Client: What surface does this minibinder cover on its target, a nuclear transport factor 2 family protein from an unclassified Bradyrhizobium?

The target sequence is: MPSRARLDEFIAVVVSGDHAGAIERYYTEDATMQENSAPPRVGRDVLVGQERATLDRVSDVVTTCVSSVLEGDRVAIHWIFDFTYPSGKTMRIDEVAMQEWRGDRIFRERFFYEPPKKA

The 88-residue starting design is: MNKELEEAVKKLTPEQQQQIEILKYMASPYSINPGIAFYYLKQLAKSEKGAKAALLLIFYIIENDDGSFMRDDLEEIKAFLEEELKKR

Modelled complex:
């Protein structure tokens, strides 16, 4: 079970914009992430690489934790991400992350959000 | 999915087939994560069969796109795959 202090540390790293570092430090080696109903993506090293690839394509990200719930091994976090792209285009992602922890590390995560609207 | 894409996917390894399924979602016009799409694109492009299947998928997605947020990323993906296949 994660402590509230451990969870708050994780949230602070994500809010700092270091999304890839958060995956490196707070996920199990065999962790999975699932976007809505997409097939799960597997493996911490893979997830770190993908997060870096995502961040390399934006000029800025502002990360907000709206709220979180912790009960046992389960965590729910309401995130808002405001992305700015080099073109000047912006995108706001309003999502809930449902997490299952194994000790002090995240083992499974599923993100729930509405698809972006057309520009 | 068209028959040509289905046949190309059948020739892939199980791992590559899973990458195609993930790419299908991540390269969709409604995706928020073009970086993830590019990640799987680059993995698939390591082989001719993978690159060919990915290109067929991207053609299908672009043909059915009507002005998505990701349209510029989809065109970039297509150009990358076309160049990779020309090298072979």
């Amino acid at each position: 079970m994660p402590s509230r202090a451990r969870l708050d540390e994780f949230i602070a790293v994500v809010v700092s914009g270091d999304h890839a570092g958060a995956i490196e430090r707070y996920y199990t080696e065999d962790a999975t992430m699932q976007e809505n109903s997409a097939p799960p993506r597997v493996g911490r090293d893979v997830l770190v690489g993908q997060e870096r690839a995502t961040l390399d394509r934006v000029s800025d990200v502002v990360t907000t934790c709206v709220s979180s719930v912790l009960e046992g091994d389960r965590v729910a976090i309401h995130w808002i991400f405001d992305f700015t792209y080099p073109s000047g285009k912006t995108m706001r992602i309003d999502e809930v992350a449902m997490q299952e922890w194994r000790g002090d590390r995240i083992f499974r995560e599923r993100f729930f959000y509405e698809p972006p609207k057309k520009a | 999915m068209n028959k040509e894409l289905e046949e190309a996917v059948k020739k892939l390894t199980p791992e590559q087939q899973q990458q195609i399924e993930i790419l299908k979602y991540m390269a969709s016009p409604y995706s928020i994560n073009p970086g993830i799409a590019f990640y799987y694109l680059k993995q698939l492009a390591k082989s001719e069969k993978g690159a060919k299947a990915a290109l067929l998928l991207i053609f299908y997605i672009i043909e059915n796109d009507d002005g998505s947020f990701m349209r510029d990323d989809l065109e970039e993906i297509k150009a990358f795959l076309e160049e990779e296949l020309k090298k072979r």

Consultant: It covers one face of a target helix, the loop leading into it, parts of the neighbouring strands and a proline-rich stretch near the C-terminus. The structures and the effects on binding are all computed, not measured. Each variant is compared with the baseline, meaning the best design so far.

Client: What does Ile32→Met do in the binder loop between helices 2 and 3?

Consultant: It is expected to leave affinity about the same, so Ile32 stays. The more flexible methionine still lies against target Met91, Ile93 and Pro116, and losing contact with Tyr113 has no evident cost.

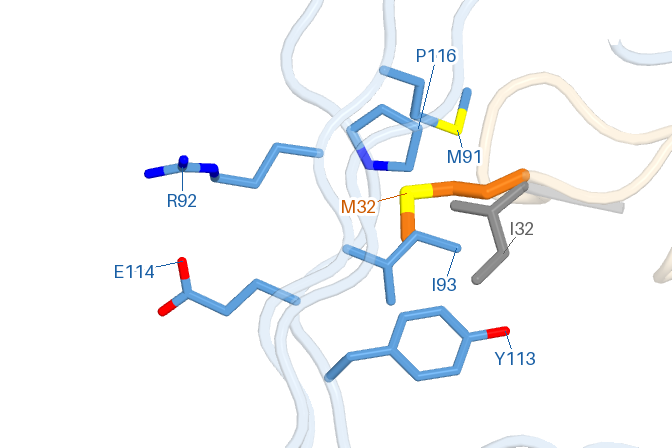
Ile32→Met, with the old side chain gray, the new one orange and target residues, including Met91, Ile93, Tyr113 and Pro116, blue. Each close-up shows one of several predicted models, with close polar atoms joined by dashes; the text goes by what most predictions agree on, which may be fewer bonds.

Client: And Gly35→Asp, in helix 3?

Consultant: That is expected to reduce affinity, and we keep glycine. It only grazes target Ala53, Thr54 and Arg57, but there may be little room for a charged side chain. No reliable complex emerges to check that.

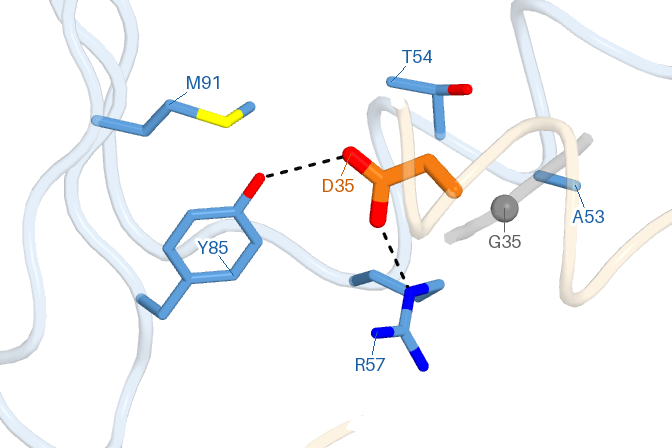
Gly35→Asp beside target Ala53, Thr54 and Arg57.

Client: Next door, what about Ile36→Tyr?

Consultant: Lower affinity is expected, so Ile36 remains. It rests against target Arg41 and Gln50, where a larger ring might not fit, though the variant's placement is uncertain.

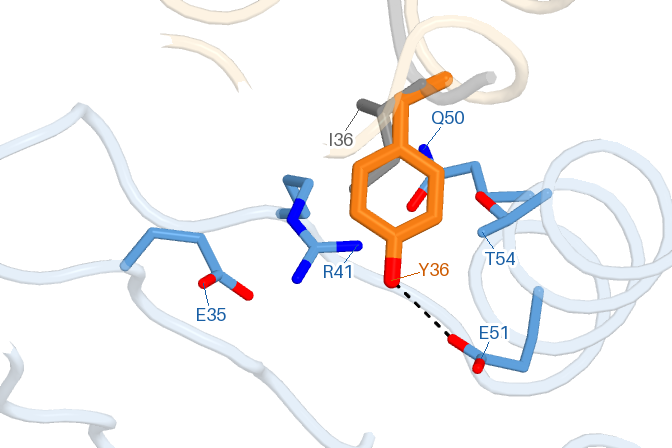
Ile36→Tyr near target Arg41, Gln50 and Thr54.

Client: How does Asp73→Met fare in helix 5?

Consultant: It is expected to reduce affinity and is set aside. Binder Asp73 forms a salt bridge with target Arg57. The new arrangement is unclear, but uncharged methionine cannot supply that pairing.

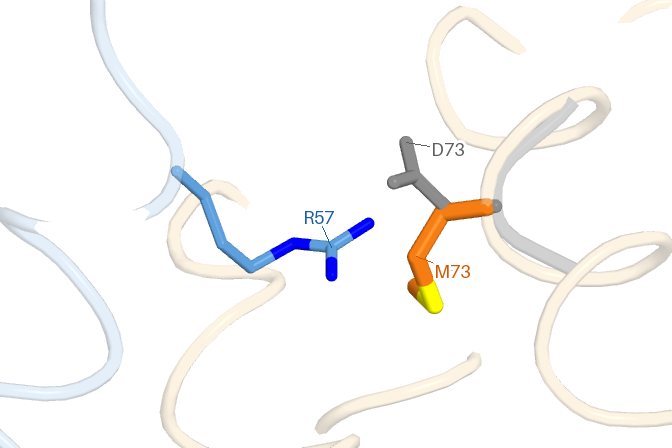
Asp73→Met with target Arg57.

Client: Suppose Ile22→Asn in helix 2 comes with Phe38→Leu and Tyr39→Phe in helix 3?

Consultant: Together they are expected to reduce affinity, so none is kept. In the baseline, binder Ile22 meets target Pro39 and Arg41, Phe38 meets target Arg57, and Tyr39 lies along target Val46, Gly49 and Gln50. Packing may suffer, but the variant cannot be placed reliably and no mutation can be singled out.

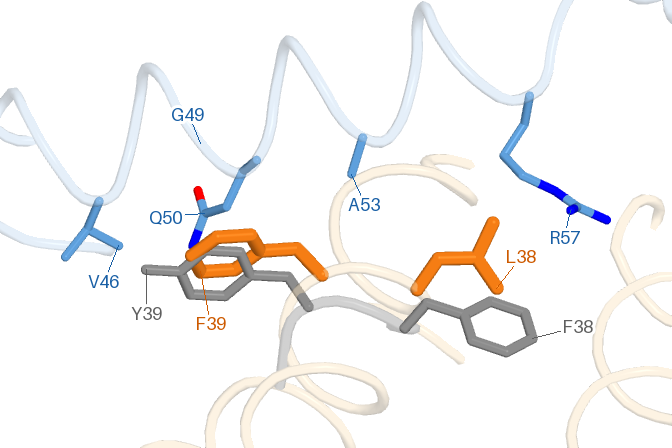
Tyr39→Phe and Phe38→Leu near target Val46, Gly49, Gln50 and Arg57.

Client: What about Gln18→Ile in helix 2, Asp66→Leu in a loop and Phe69→Arg in helix 5?

Consultant: Expected affinity drops sharply, and the baseline stands. Binder Gln18 only brushes target Pro40, but Asp66 pairs with target Lys118, and Phe69 nestles among target Tyr85, Lys89 and Met91. Removing an acid and adding a positive charge near lysines could both hurt, although there is no dependable structure to show it.

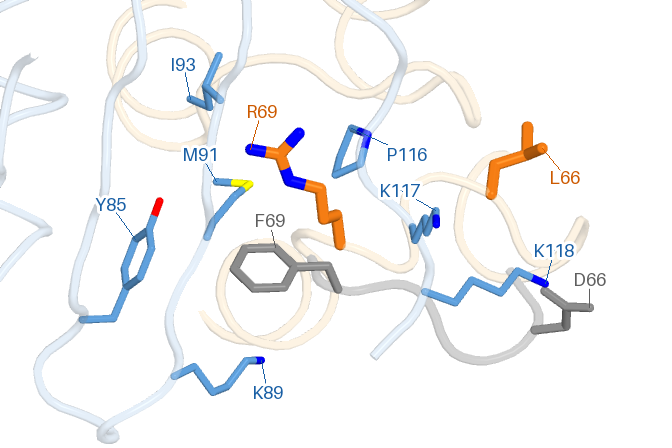
Phe69→Arg and Asp66→Leu, overlaid on the earlier design's pose, with target Tyr85, Lys89, Met91 and Lys118.

Client: Back in the loop after helix 2, what does Tyr30→Glu do?

Consultant: It is expected to enhance affinity and joins the baseline. Both side chains lean on target Pro115, and binder Asp72 loses its salt bridge to target Lys89, so the contacts do not explain the gain.

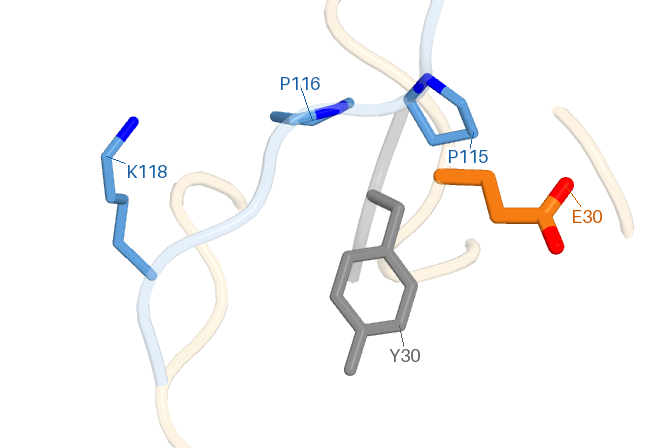
Tyr30→Glu beside target Pro115, Pro116 and Lys118.

Client: And Tyr40→Glu in helix 3, with Gly67→Asp and Ser68→Asp where a loop enters helix 5?

Consultant: This variant is expected to enhance affinity greatly, and all three mutations carry forward. Glu40 gives up tyrosine's packing against target Arg41 and Gln50 but still hydrogen-bonds to Gln50. Where there was little contact, Asp67 now forms a salt bridge with target Lys118, and Asp68 a backbone hydrogen bond to target Lys89. Binder Ser31 also gains a hydrogen bond to target Tyr113. Acids plausibly suit these basic surroundings, though their separate contributions are unknown.

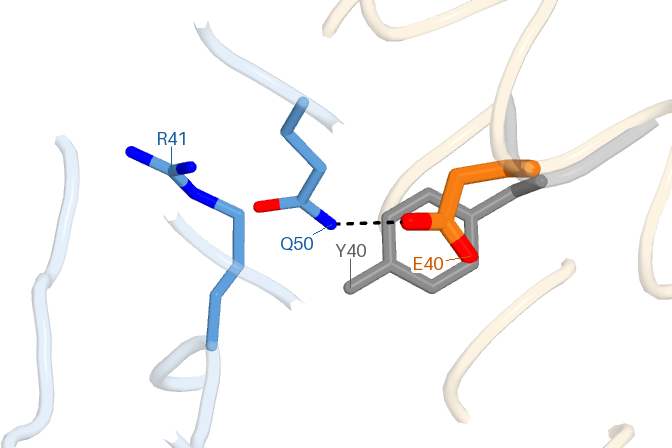
Tyr40→Glu with target Arg41 and Gln50.

Client: What happens with Met26→Tyr in helix 2?

Consultant: It is expected to reduce affinity, so Met26 stays. Tyrosine keeps the packing against target Glu35 and Arg41 and adds hydrogen bonds to both. However, the bonds from binder Tyr25 to target Asn36 and from binder Ser31 to target Tyr113 disappear. Accommodating the ring may cost more nearby than it gains locally.

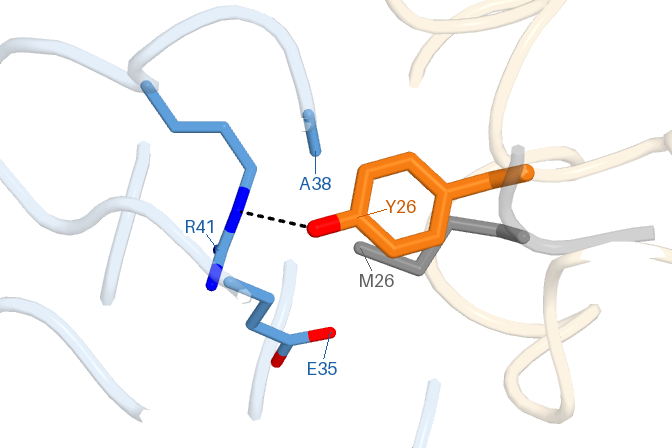
Met26→Tyr near target Glu35, Ala38 and Arg41.

Client: How about the loop pair Ser31→Ala and Ile32→Pro?

Consultant: Enhanced affinity is expected, making this the baseline. Ala31 replaces the hydrogen bond to target Tyr113 with nonpolar contact. Pro32 sits against target Met91 and Pro116, where isoleucine met Met91 and Lys118. Proline restricts the backbone, so it may steady the loop in a suitable shape.

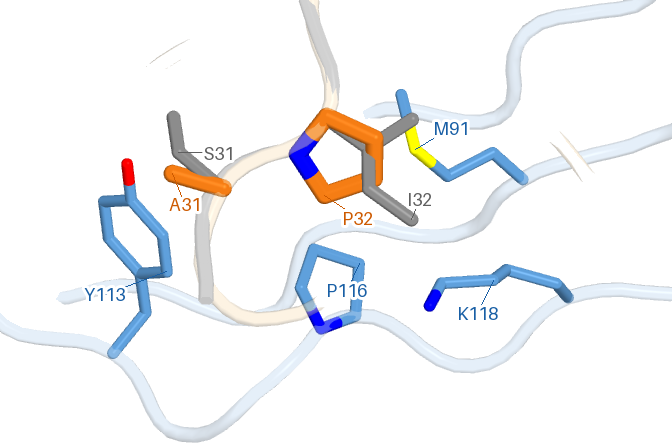
Ile32→Pro and Ser31→Ala with target Met91, Tyr113, Pro116 and Lys118.

Client: What if Met26→His in helix 2 accompanies Phe38→Val and Lys42→Arg in helix 3?

Consultant: Predicted affinity hardly moves, and the baseline is retained. His26 keeps contact with target Glu35 but not Arg41, Val38 still reaches target Arg57, and neither residue at binder position 42 steadily engages the target. A ring at position 38 seems dispensable here.

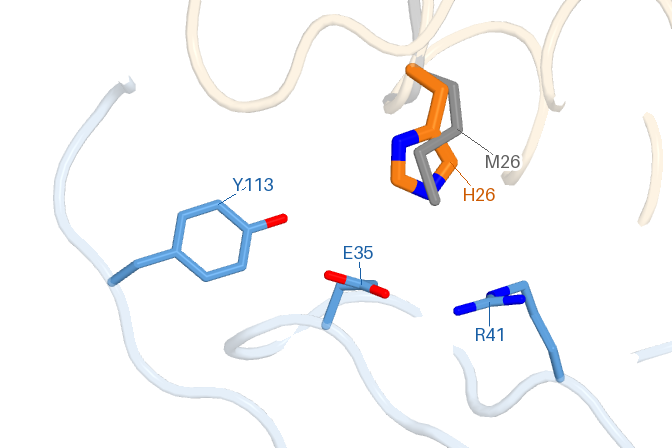
Met26→His near target Glu35, Arg41 and Tyr113.

Client: And the reversal Ala31→Ser alone?

Consultant: No real change in affinity is expected, so Ala31 stays. Serine retains the packing against target Tyr113 and restores the hydrogen bond. Since either residue serves, binder Pro32 probably accounts for the earlier pair's gain.

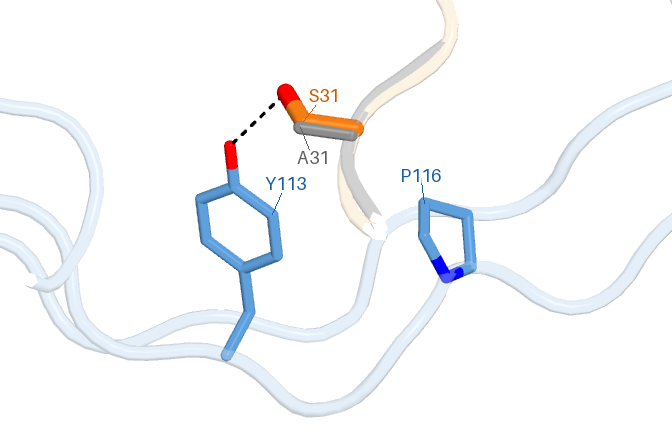
Ala31→Ser beside target Tyr113 and Pro116.

Client: What do Tyr25→Gln in helix 2 and Gly35→Ser in helix 3 do together?

Consultant: They are expected to reduce affinity severely and are dropped. Binder Tyr25 lies against target Glu35 and Ala38 and hydrogen-bonds to Asn36, while Gly35 skims the target helix. Losing the ring or crowding that helix could be responsible, but the variant yields no trustworthy binding geometry.

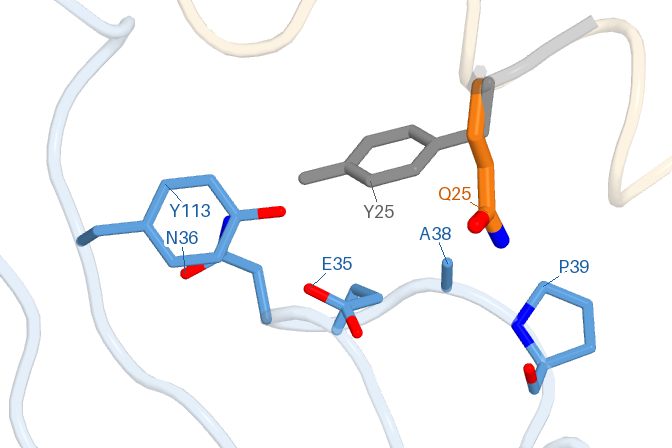
Tyr25→Gln, overlaid on the earlier design's pose, with target Glu35, Asn36 and Ala38.

Client: Around the start of helix 5, what about Asp67→Pro with Phe69→His?

Consultant: A large reduction in affinity is expected, so neither is adopted. Proline forfeits the salt bridge to target Lys118. Phenylalanine fits among target Tyr85, Lys89, Met91 and Lys118, whereas the smaller, more polar histidine merely grazes Lys89. Binder Pro32 and Pro34 also lose target Met91 and Tyr85, respectively, suggesting that the whole patch loosens.

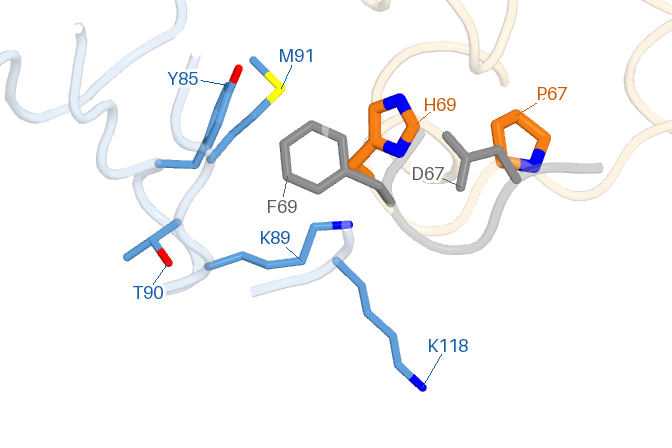
Phe69→His and Asp67→Pro with target Tyr85, Lys89, Met91 and Lys118.

Client: How does Leu41→Ala fare in helix 3?

Consultant: It is expected to enhance affinity and enters the baseline. Neither side chain has a lasting contact with the target, and binder Phe38 stops packing against target Arg57. The contacts leave this improvement unexplained.

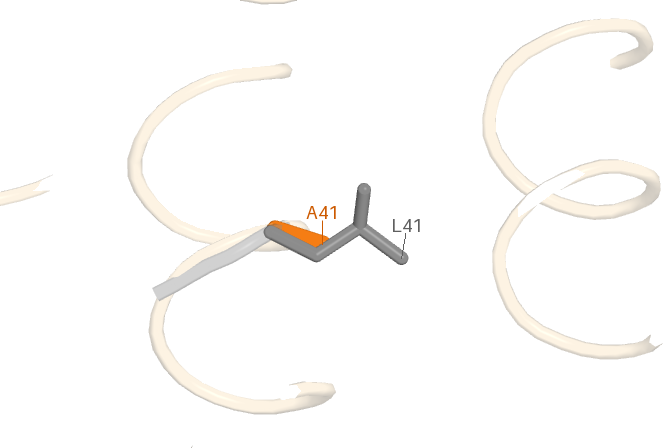
Leu41→Ala, with no target residue close enough to draw.

Client: What about Tyr25→Thr, Phe38→Asp and Glu76→Tyr, across helices 2, 3 and 5?

Consultant: The combination is expected to reduce affinity and is not kept. Thr25 still touches target Ala38 but loses Glu35 and Asn36. Asp38 gains a salt bridge to target Arg57, while Tyr76 gives one up. The new pairing apparently cannot offset the losses.

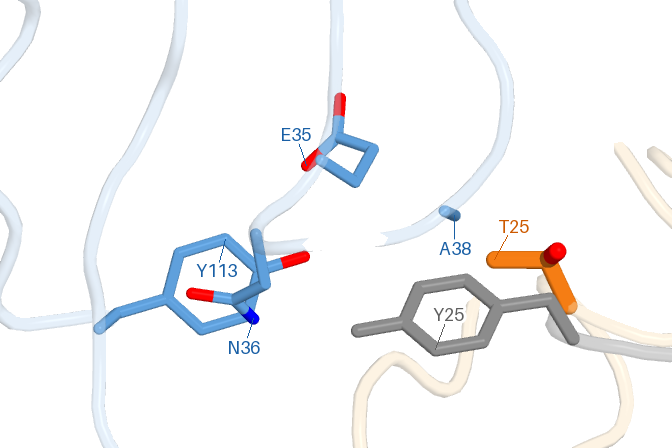
Tyr25→Thr near target Glu35, Asn36 and Ala38.

Client: And Glu30→Leu in the loop?

Consultant: Affinity is expected to hold steady, and Glu30 remains. Both residues only brush target Tyr113, Pro115 and Pro116, although binder Pro32 loses contact with target Lys118. Negative charge therefore seems unnecessary here; the earlier gain may have come from removing tyrosine.

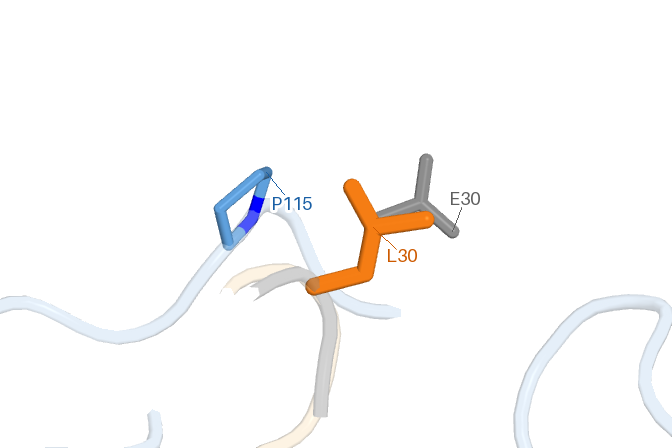
Glu30→Leu beside target Pro115.

Client: What does Glu40→Asp do in helix 3?

Consultant: Expected affinity is much the same, so we keep Glu40. The shorter acid still hydrogen-bonds to target Gln50, suggesting that either length can serve.

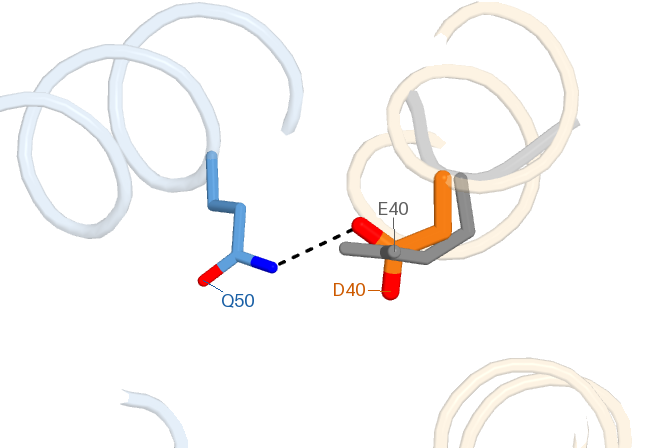
Glu40→Asp with target Gln50.

Client: How about Ile22→Glu in helix 2 with Phe69→Met in helix 5?

Consultant: That pair is expected to reduce affinity greatly, leaving the baseline unchanged. Glu22, like isoleucine, rests on target Arg41. Met69 keeps the backbone hydrogen bond to target Lys89 and touches Met91, Lys117 and Lys118, but no longer packs against Tyr85 or Lys89. Binder Asp67 also loses its salt bridge. The missing ring is a plausible cause, though Glu22 may contribute.

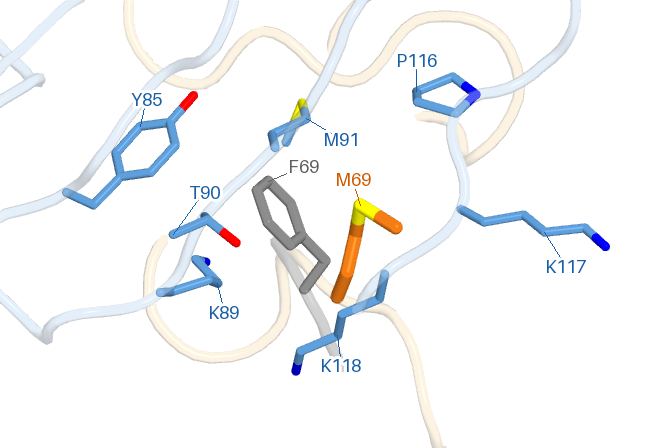
Phe69→Met among target Tyr85, Lys89, Met91, Lys117 and Lys118.

Client: Which design comes out best overall?

Consultant: The one carrying Tyr30→Glu, Ser31→Ala, Ile32→Pro, Tyr40→Glu, Leu41→Ala, Gly67→Asp and Ser68→Asp. Its predicted affinity is far above that of the start, and its interface is modelled with confidence.

Its sequence is: MNKELEEAVKKLTPEQQQQIEILKYMASPEAPNPGIAFYEAKQLAKSEKGAKAALLLIFYIIENDDDDFMRDDLEEIKAFLEEELKKR

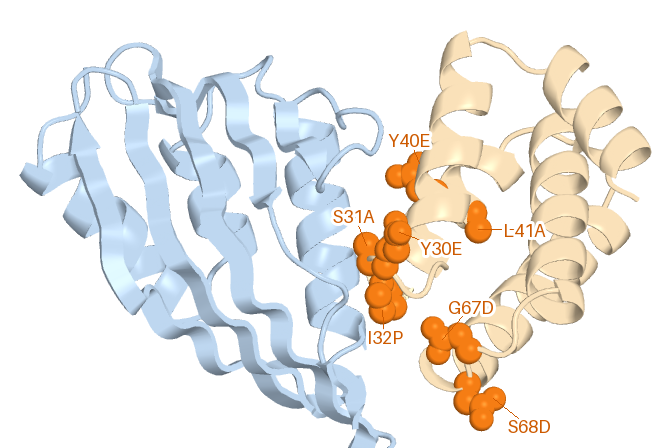
The whole final complex, with the target pale blue, the binder pale orange and side chains that differ from the start as orange spheres.

Client: So what does this target want from a binder?

Consultant: The predictions favor aromatic packing supported by well-placed acids. Binder Phe69 lies among target Tyr85, Lys89, Met91 and Lys118, while binder Tyr25 offers a ring to target Glu35 and Ala38 and a hydrogen bond to Asn36. Every variant replacing either fares worse, though always with other mutations present.

Acids are favored at binder position 67, facing target Lys118, and at 73 and probably 76, facing target Arg57. At binder position 40, either acid can hydrogen-bond to target Gln50. Proline is preferred at 32, against target Met91 and Pro116, and alanine over leucine at 41, for reasons the contacts do not reveal. Binder positions 30, 31 and 38 allow some latitude.

The predictions argue against enlarging binder Gly35, putting tyrosine at 26 or 36, or exchanging the salt-bridging acids for nonpolar residues. They also discourage adding a hydrogen bond or salt bridge at the expense of existing contacts.